The target is an AlpA family transcriptional regulator from Microvirga.

Target sequence: MSRREAHPTPVTYARFEIRPRRFLRREDAAFYIDVSPTKFDQMVADGRMPKPCRIDGCVRWDIRKLDMAADLISDPEEATNGREIEI

Starting minibinder: GEVEILMSAVDVVEALRRLARAAGVRRRVPLAPGRTRMRISADGVRYASLRSDRWTDFPLPAPPRVEVNDPADAPDPDNRRYTVIVPVAQ

Computed backbone of the complex, before any changes:
Amino acid sequence: MSRREAHPTPVTYARFEIRPRRFLRREDAAFYIDVSPTKFDQMVADGRMPKPCRIDGCVRWDIRKLDMAADLISDPEEATNGREIEI
Amino acid sequence: GEVEILMSAVDVVEALRRLARAAGVRRRVPLAPGRTRMRISADGVRYASLRSDRWTDFPLPAPPRVEVNDPADAPDPDNRRYTVIVPVAQ
């Protein structure tokens, strides 16, 4: 028996905040540029990618500097490269 | 109306996962690296990399809403905050 339930049909809402990150960890910075973390390290070492910021032992890359470096290296991003992520 | 959020693909993944969890869905979706435009409207959620015209739909059972924090409180673009309100699957 499928009662519509005697109570009102409440719609419960989830609320969450998106705050776009400015600073990325190494793995995320590499993902952002679309290279392996090892390749990303090489690019930092040879100056093609920016040095990280250090905040109390935390190592982070500023996304604005990543964009500037990417602009110097190549053309605009291509369409999706076939990478799929389980959500 | 429609809200567009420009953010890294890493942040898009997090947002999609939270939407999916609330909505009770599981999906495998394409996601290009780099900057991504995410649009949220009454018609649902879709995203495209910064310079692409190829939008990927992320279907949801019910439309979400987005509230943007007061611009007067966030003159710096880096202080933008978006509150997503999504119906929870029952």

All structures and binding effects here are computed, and would need confirming by experiment.

The first mutant, P64Y, is predicted to be neutral. Binder position 64 lies in a loop where neither proline nor tyrosine makes steady contact with the target, so the starting design remains the current lead.

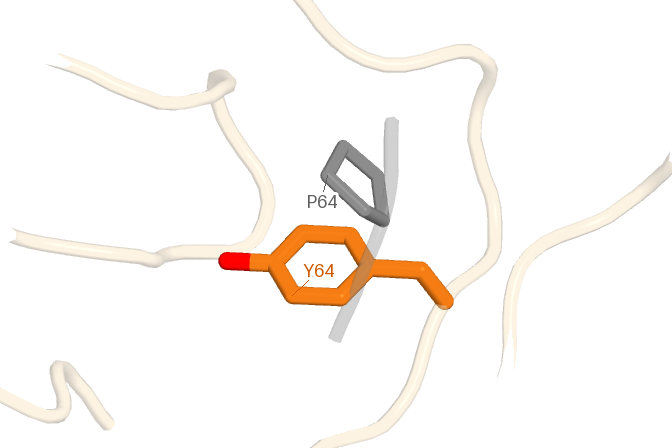
P64Y, with no target residue near enough to draw; close-ups show the old side chain in gray, the new one in orange and target residues in blue. Throughout, dashed lines are the polar contacts of just the one model drawn; the text goes by what most predictions agree on, which may be fewer bonds.

A32P scores level with the current lead and is not kept. The binder's Ala32, in a loop, rests against target Thr80. Proline only grazes that residue, but the neighboring Pro33 now packs against it, so the loop seems to trade one contact for another.

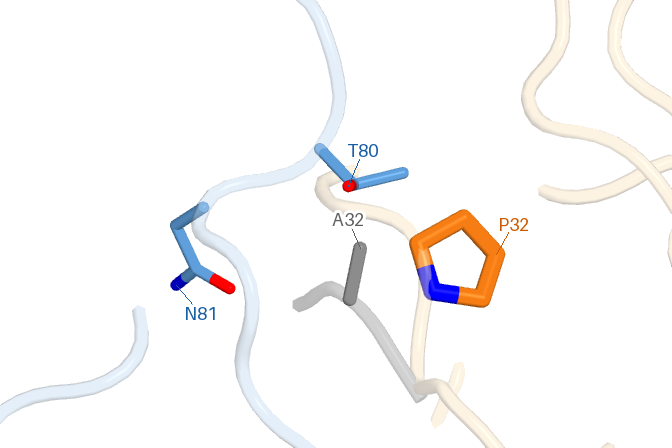
A32P beside target Thr80 and Asn81.

P30R leaves predicted affinity about the same. Pro30, in the binder's second strand, only brushes target Arg83 and Glu84. Arginine packs against both Gly82 and Arg83 of the target and hydrogen-bonds to the Gly82 backbone, but these added contacts bring no clear gain, and the mutation is set aside.

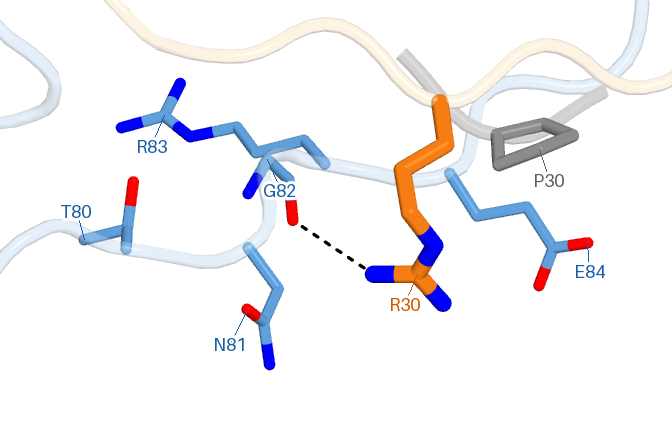
P30R with target residues Thr80 to Glu84.

With A9S/P30R, predicted affinity is higher. The binder's Arg30 again hydrogen-bonds to target Gly82, and now also packs against Asn81 and forms a salt bridge with Glu84. Ser9, in the binder's first helix, lightly touches target Phe31 and Tyr32, where alanine grazed only Phe31. Since P30R alone is neutral, serine presumably contributes, by itself or together with the arginine, though its faint contacts do not show how. This mutant becomes the current lead.

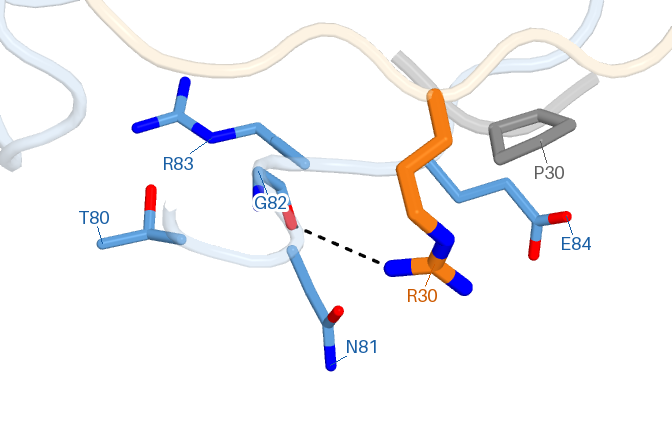
P30R in the double mutant, with target residues Thr80 to Glu84.

On this background, A32P is predicted to be neutral. Alanine now only skims target Thr80 and Gly82, and proline only Gly82. A salt bridge appears elsewhere, between binder Arg51 and target Asp71, but the current lead stands.

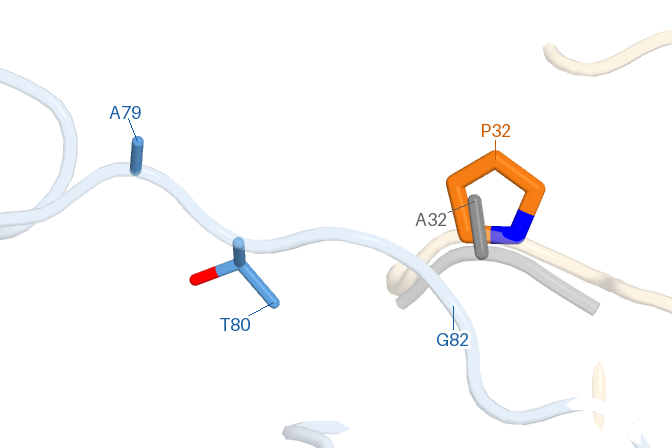
A32P near target Ala79, Thr80 and Gly82.

S8T/L16I scores below the current lead. Threonine, in the binder's first strand, packs against target Tyr32 as serine did, while isoleucine in the helix loses leucine's light touch on target Ile87. The helix also gives up packing against the target's Phe31, Tyr32 and Ile85, although new contacts form elsewhere. The two β-branched side chains may unsettle the helix, but their effects cannot be separated.

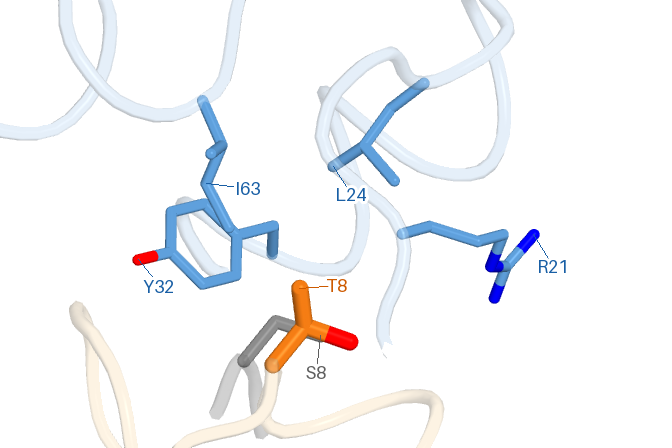
S8T with target Arg21, Leu24, Tyr32 and Ile63.

M7V is predicted to be deleterious. Met7, in the binder's first strand, spans target Ile18 and Pro20, whereas valine reaches only Pro20. Binder Ile5 picks up Ile18, but the helix loses packing against target Arg21 and Ile85. This patch appears to suit a long, flexible hydrophobic side chain, and methionine stays.

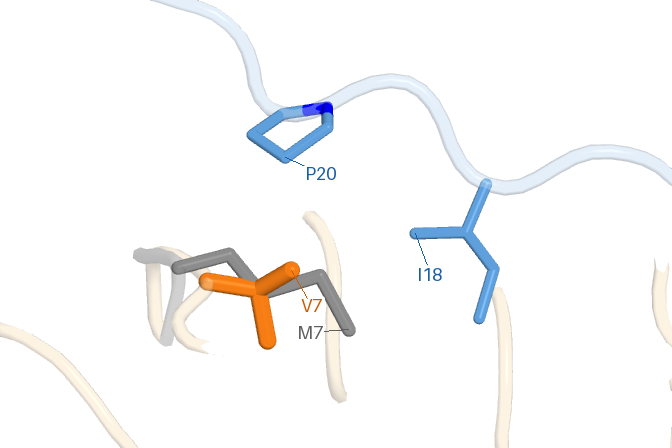
M7V against target Ile18 and Pro20.

Predicted affinity is higher for L31M, which becomes the current lead. At this position in the binder's second strand, both leucine and methionine form a backbone hydrogen bond with target Arg83. No contact is gained, and binder Arg35 loses a hydrogen bond to target Tyr32, so the contacts do not explain the improvement.

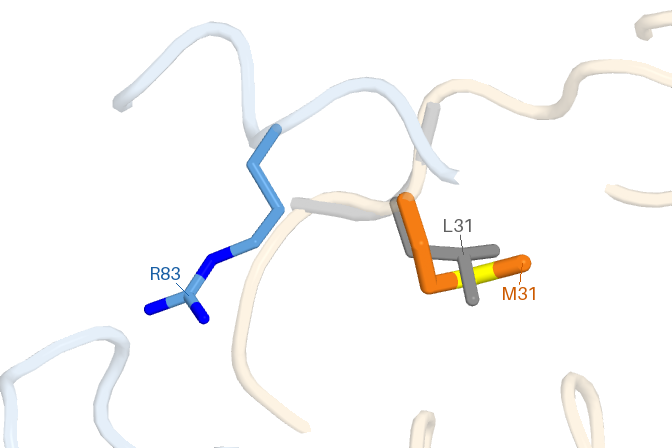
L31M beside target Arg83.

A32L scores below the current lead. Leucine only grazes target Gly82, and the adjacent binder Pro33 loses its packing against target Ile33 and Asp34. Despite some gains at nearby binder positions, the larger side chain seems to disturb the loop without finding a surface of its own.

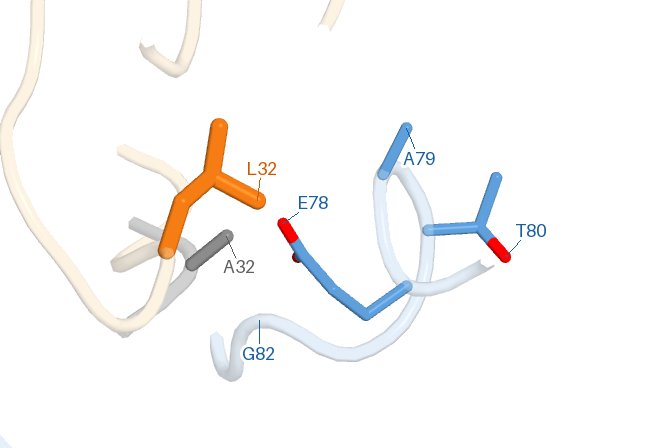
A32L with target Glu78, Ala79, Thr80 and Gly82.

G34W/R81N makes no appreciable difference to predicted affinity. Tryptophan keeps the backbone hydrogen bond that the binder's loop residue Gly34 makes with target Tyr32, and adds packing against the target's Tyr32, Ile33 and Ala70. In another binder loop, asparagine gives up Arg81's salt bridge with target Glu17 but removes a positive charge from beside target Arg19. Gains and losses may cancel, and neither mutation is kept.

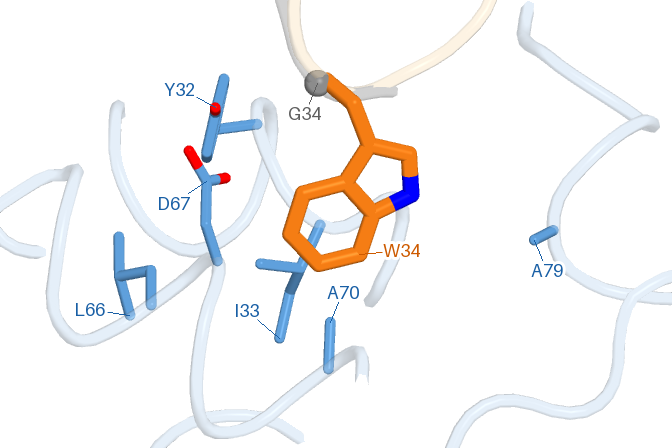
G34W among target Tyr32, Ile33, Leu66, Asp67, Ala70 and Ala79.

N69Q is predicted to be neutral and is not carried forward. The binder's Asn69, in a loop, hardly reaches target Glu17, and glutamine makes no steady contact, so little is at stake.

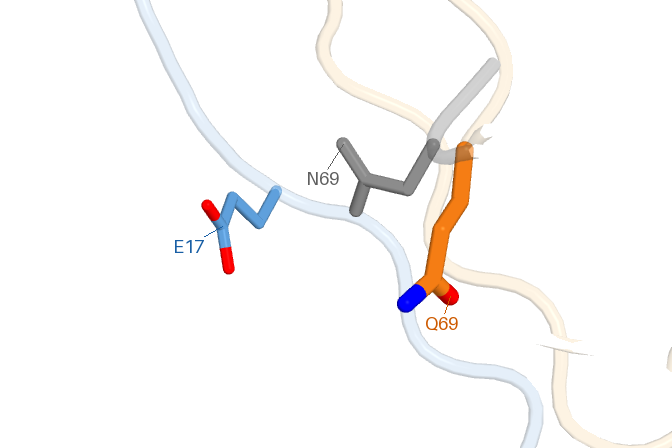
N69Q near target Glu17.

Predicted affinity is far lower for R35P/P87G, and the complex can no longer be modelled with confidence. In the current lead, Arg35 in the binder's third strand forms a salt bridge with target Asp67, despite lying near target Arg64, and Pro87 in its sixth strand packs against target Tyr13. Proline removes the charge and a backbone hydrogen-bond donor, while glycine removes the packing ring and adds flexibility. Either could be responsible.

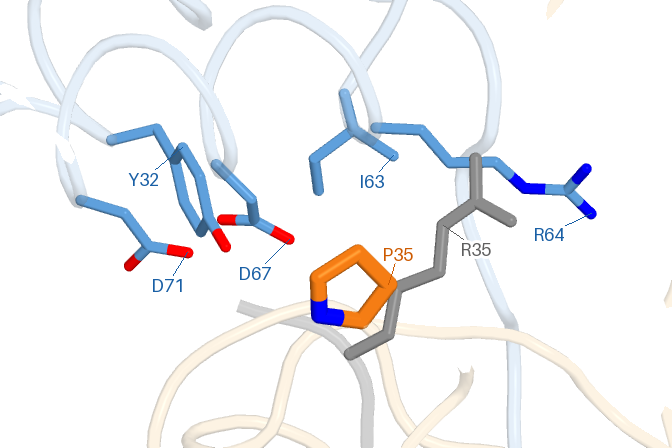
R35P with target Tyr32, Ile63, Arg64, Asp67 and Asp71.

A32I is predicted to be deleterious. Like alanine, isoleucine only brushes target Thr80 and Gly82, and the contacts do not account for the decline. Taken with leucine, it suggests that this binder loop accommodates large branched side chains poorly.

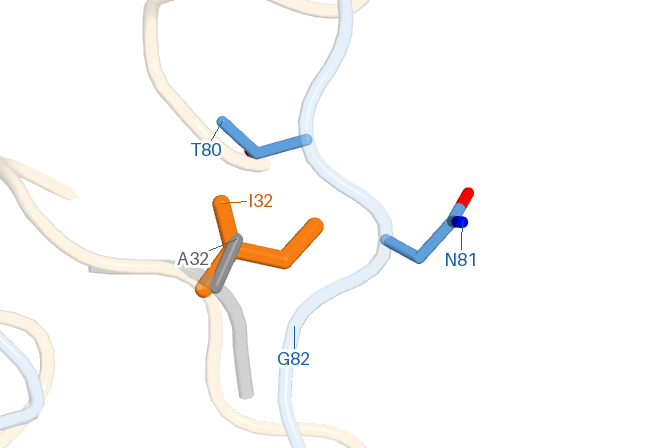
A32I beside target Thr80, Asn81 and Gly82.

M31E/R35F scores far below the current lead, with no reliable placement of the binder. Glutamate puts a charge at a strand position where hydrophobic residues have sat near target Ile85, and phenylalanine cannot replace binder Arg35's salt bridge with target Asp67. Both mutants lacking Arg35 fare very badly, which points to its importance, but each carries a second mutation that could be the cause.

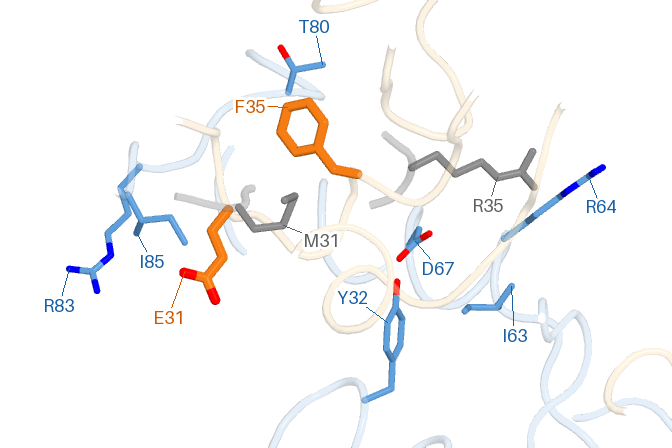
M31E/R35F with target Tyr32, Ile63, Arg64, Asp67, Thr80, Arg83 and Ile85.

For V29Y/R81Y, predicted affinity is lower. Val29, in the binder's second strand, pairs through its backbone with target Ile85 and packs against Ile87. Tyrosine loses both interactions and merely grazes target Phe31, and binder Arg27 loses its backbone bond to Ile87 as well. The binder's Tyr81 still packs against target Glu17 and Arg19, but without a salt bridge. Disrupted strand pairing is the likelier cause, since Arg81 could be replaced in G34W/R81N without a net penalty, though neither mutation is tested alone.

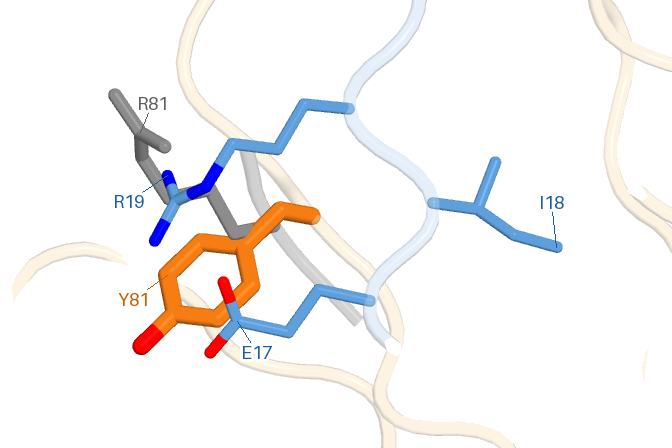
R81Y with target Glu17, Ile18 and Arg19.

R80Y scores below the current lead. The binder's Arg80 sits in a loop at the fringe of target Ile18 and Pro20, and tyrosine adds only a glancing contact with target Arg19. Such small differences leave the result unexplained.

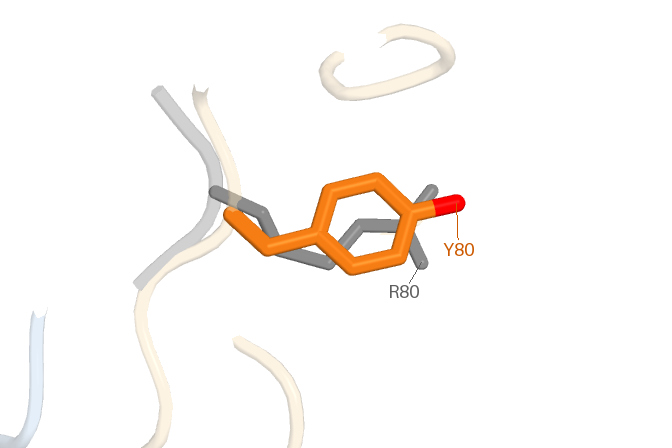
R80Y, with no target residue near enough to draw.

R27F is predicted to be deleterious. Arg27, in the binder's second strand, makes a backbone hydrogen bond with target Ile87, whereas phenylalanine has no steady target contact. Although that bond belongs to the main chain, the side chain apparently influences whether the end of the strand stays paired.

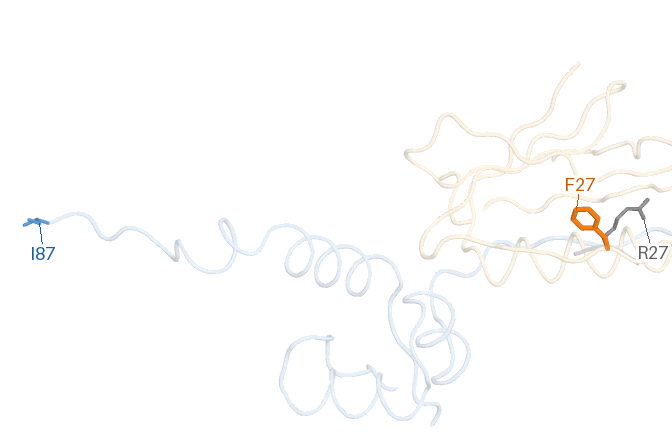
R27F beside target Ile87.

A32P, now on the background containing Met31, scores above the current lead and is kept. Proline touches target Thr80 and Gly82 as lightly as alanine does. Elsewhere, binder Asp11 gains packing against target Pro20 and binder Leu16 against target Ile87, while binder Pro33 loses target Ile33. Proline may stiffen the loop in a useful shape, but as it is neutral on two earlier backgrounds, any benefit seems to depend on its surroundings.

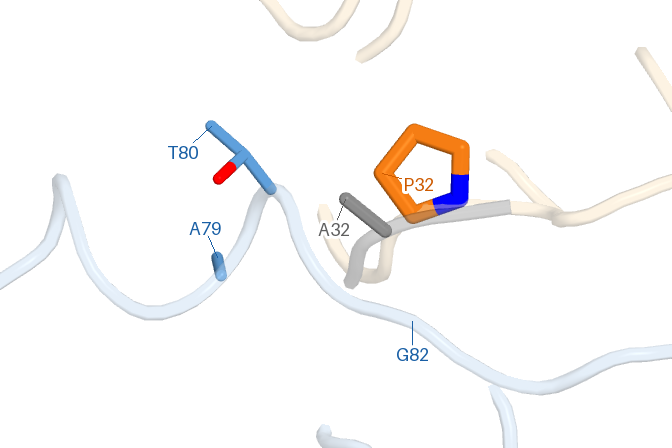
A32P with target Ala79, Thr80 and Gly82.

The best design overall is A9S/P30R/L31M/A32P, with a confidently modelled interface and a predicted affinity far higher than at the start.

Final sequence: GEVEILMSSVDVVEALRRLARAAGVRRRVRMPPGRTRMRISADGVRYASLRSDRWTDFPLPAPPRVEVNDPADAPDPDNRRYTVIVPVAQ

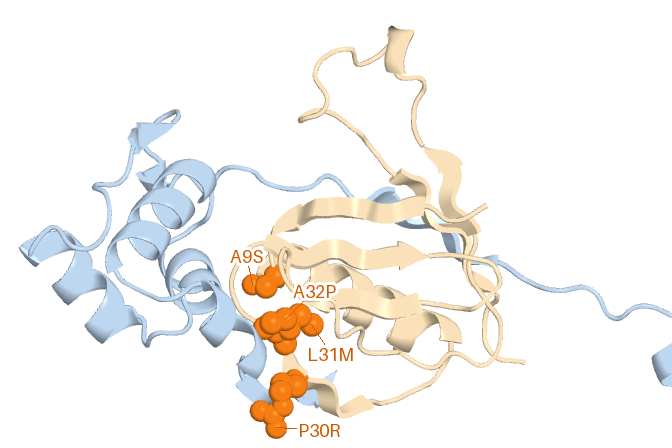
The whole final complex, with the target in pale blue, the binder in pale orange and side chains that differ from the start as orange spheres.

The predictions favor a binder that pairs backbones with two stretches of the target. Binder residues 82, 84, 86 and 88 run along target Thr12 to Ile18, while Arg27, Val29 and Met31 run along target Arg83 to Ile87. Hydrophobic side chains support this pairing: the binder's long Met7 covers target Ile18 and Pro20, its compact Val29 meets target Ile85 and Ile87, and its Pro87 rests on target Tyr13. Methionine is preferred to leucine at binder position 31, and packs against target Phe31 in the final model. Between these stretches, the binder's helix presents Val10 and Val13 to that same phenylalanine.

Charged partners complete the modelled interface, with binder Asp11, Arg28, Arg35 and Asp78 meeting target Arg21, Glu84, Asp67 and Arg64, respectively. Ser9 and Arg30 are favored as a pair, and binder position 32 suits alanine or, in the right setting, proline. The predictions argue against large branched residues at 32, a shorter side chain at 7, and aromatics at 27 or 80. With less certainty, because the mutations come in pairs, they also discourage S8T/L16I, a bulky ring at 29, a charge at 31, and the loss of Arg35 or Pro87.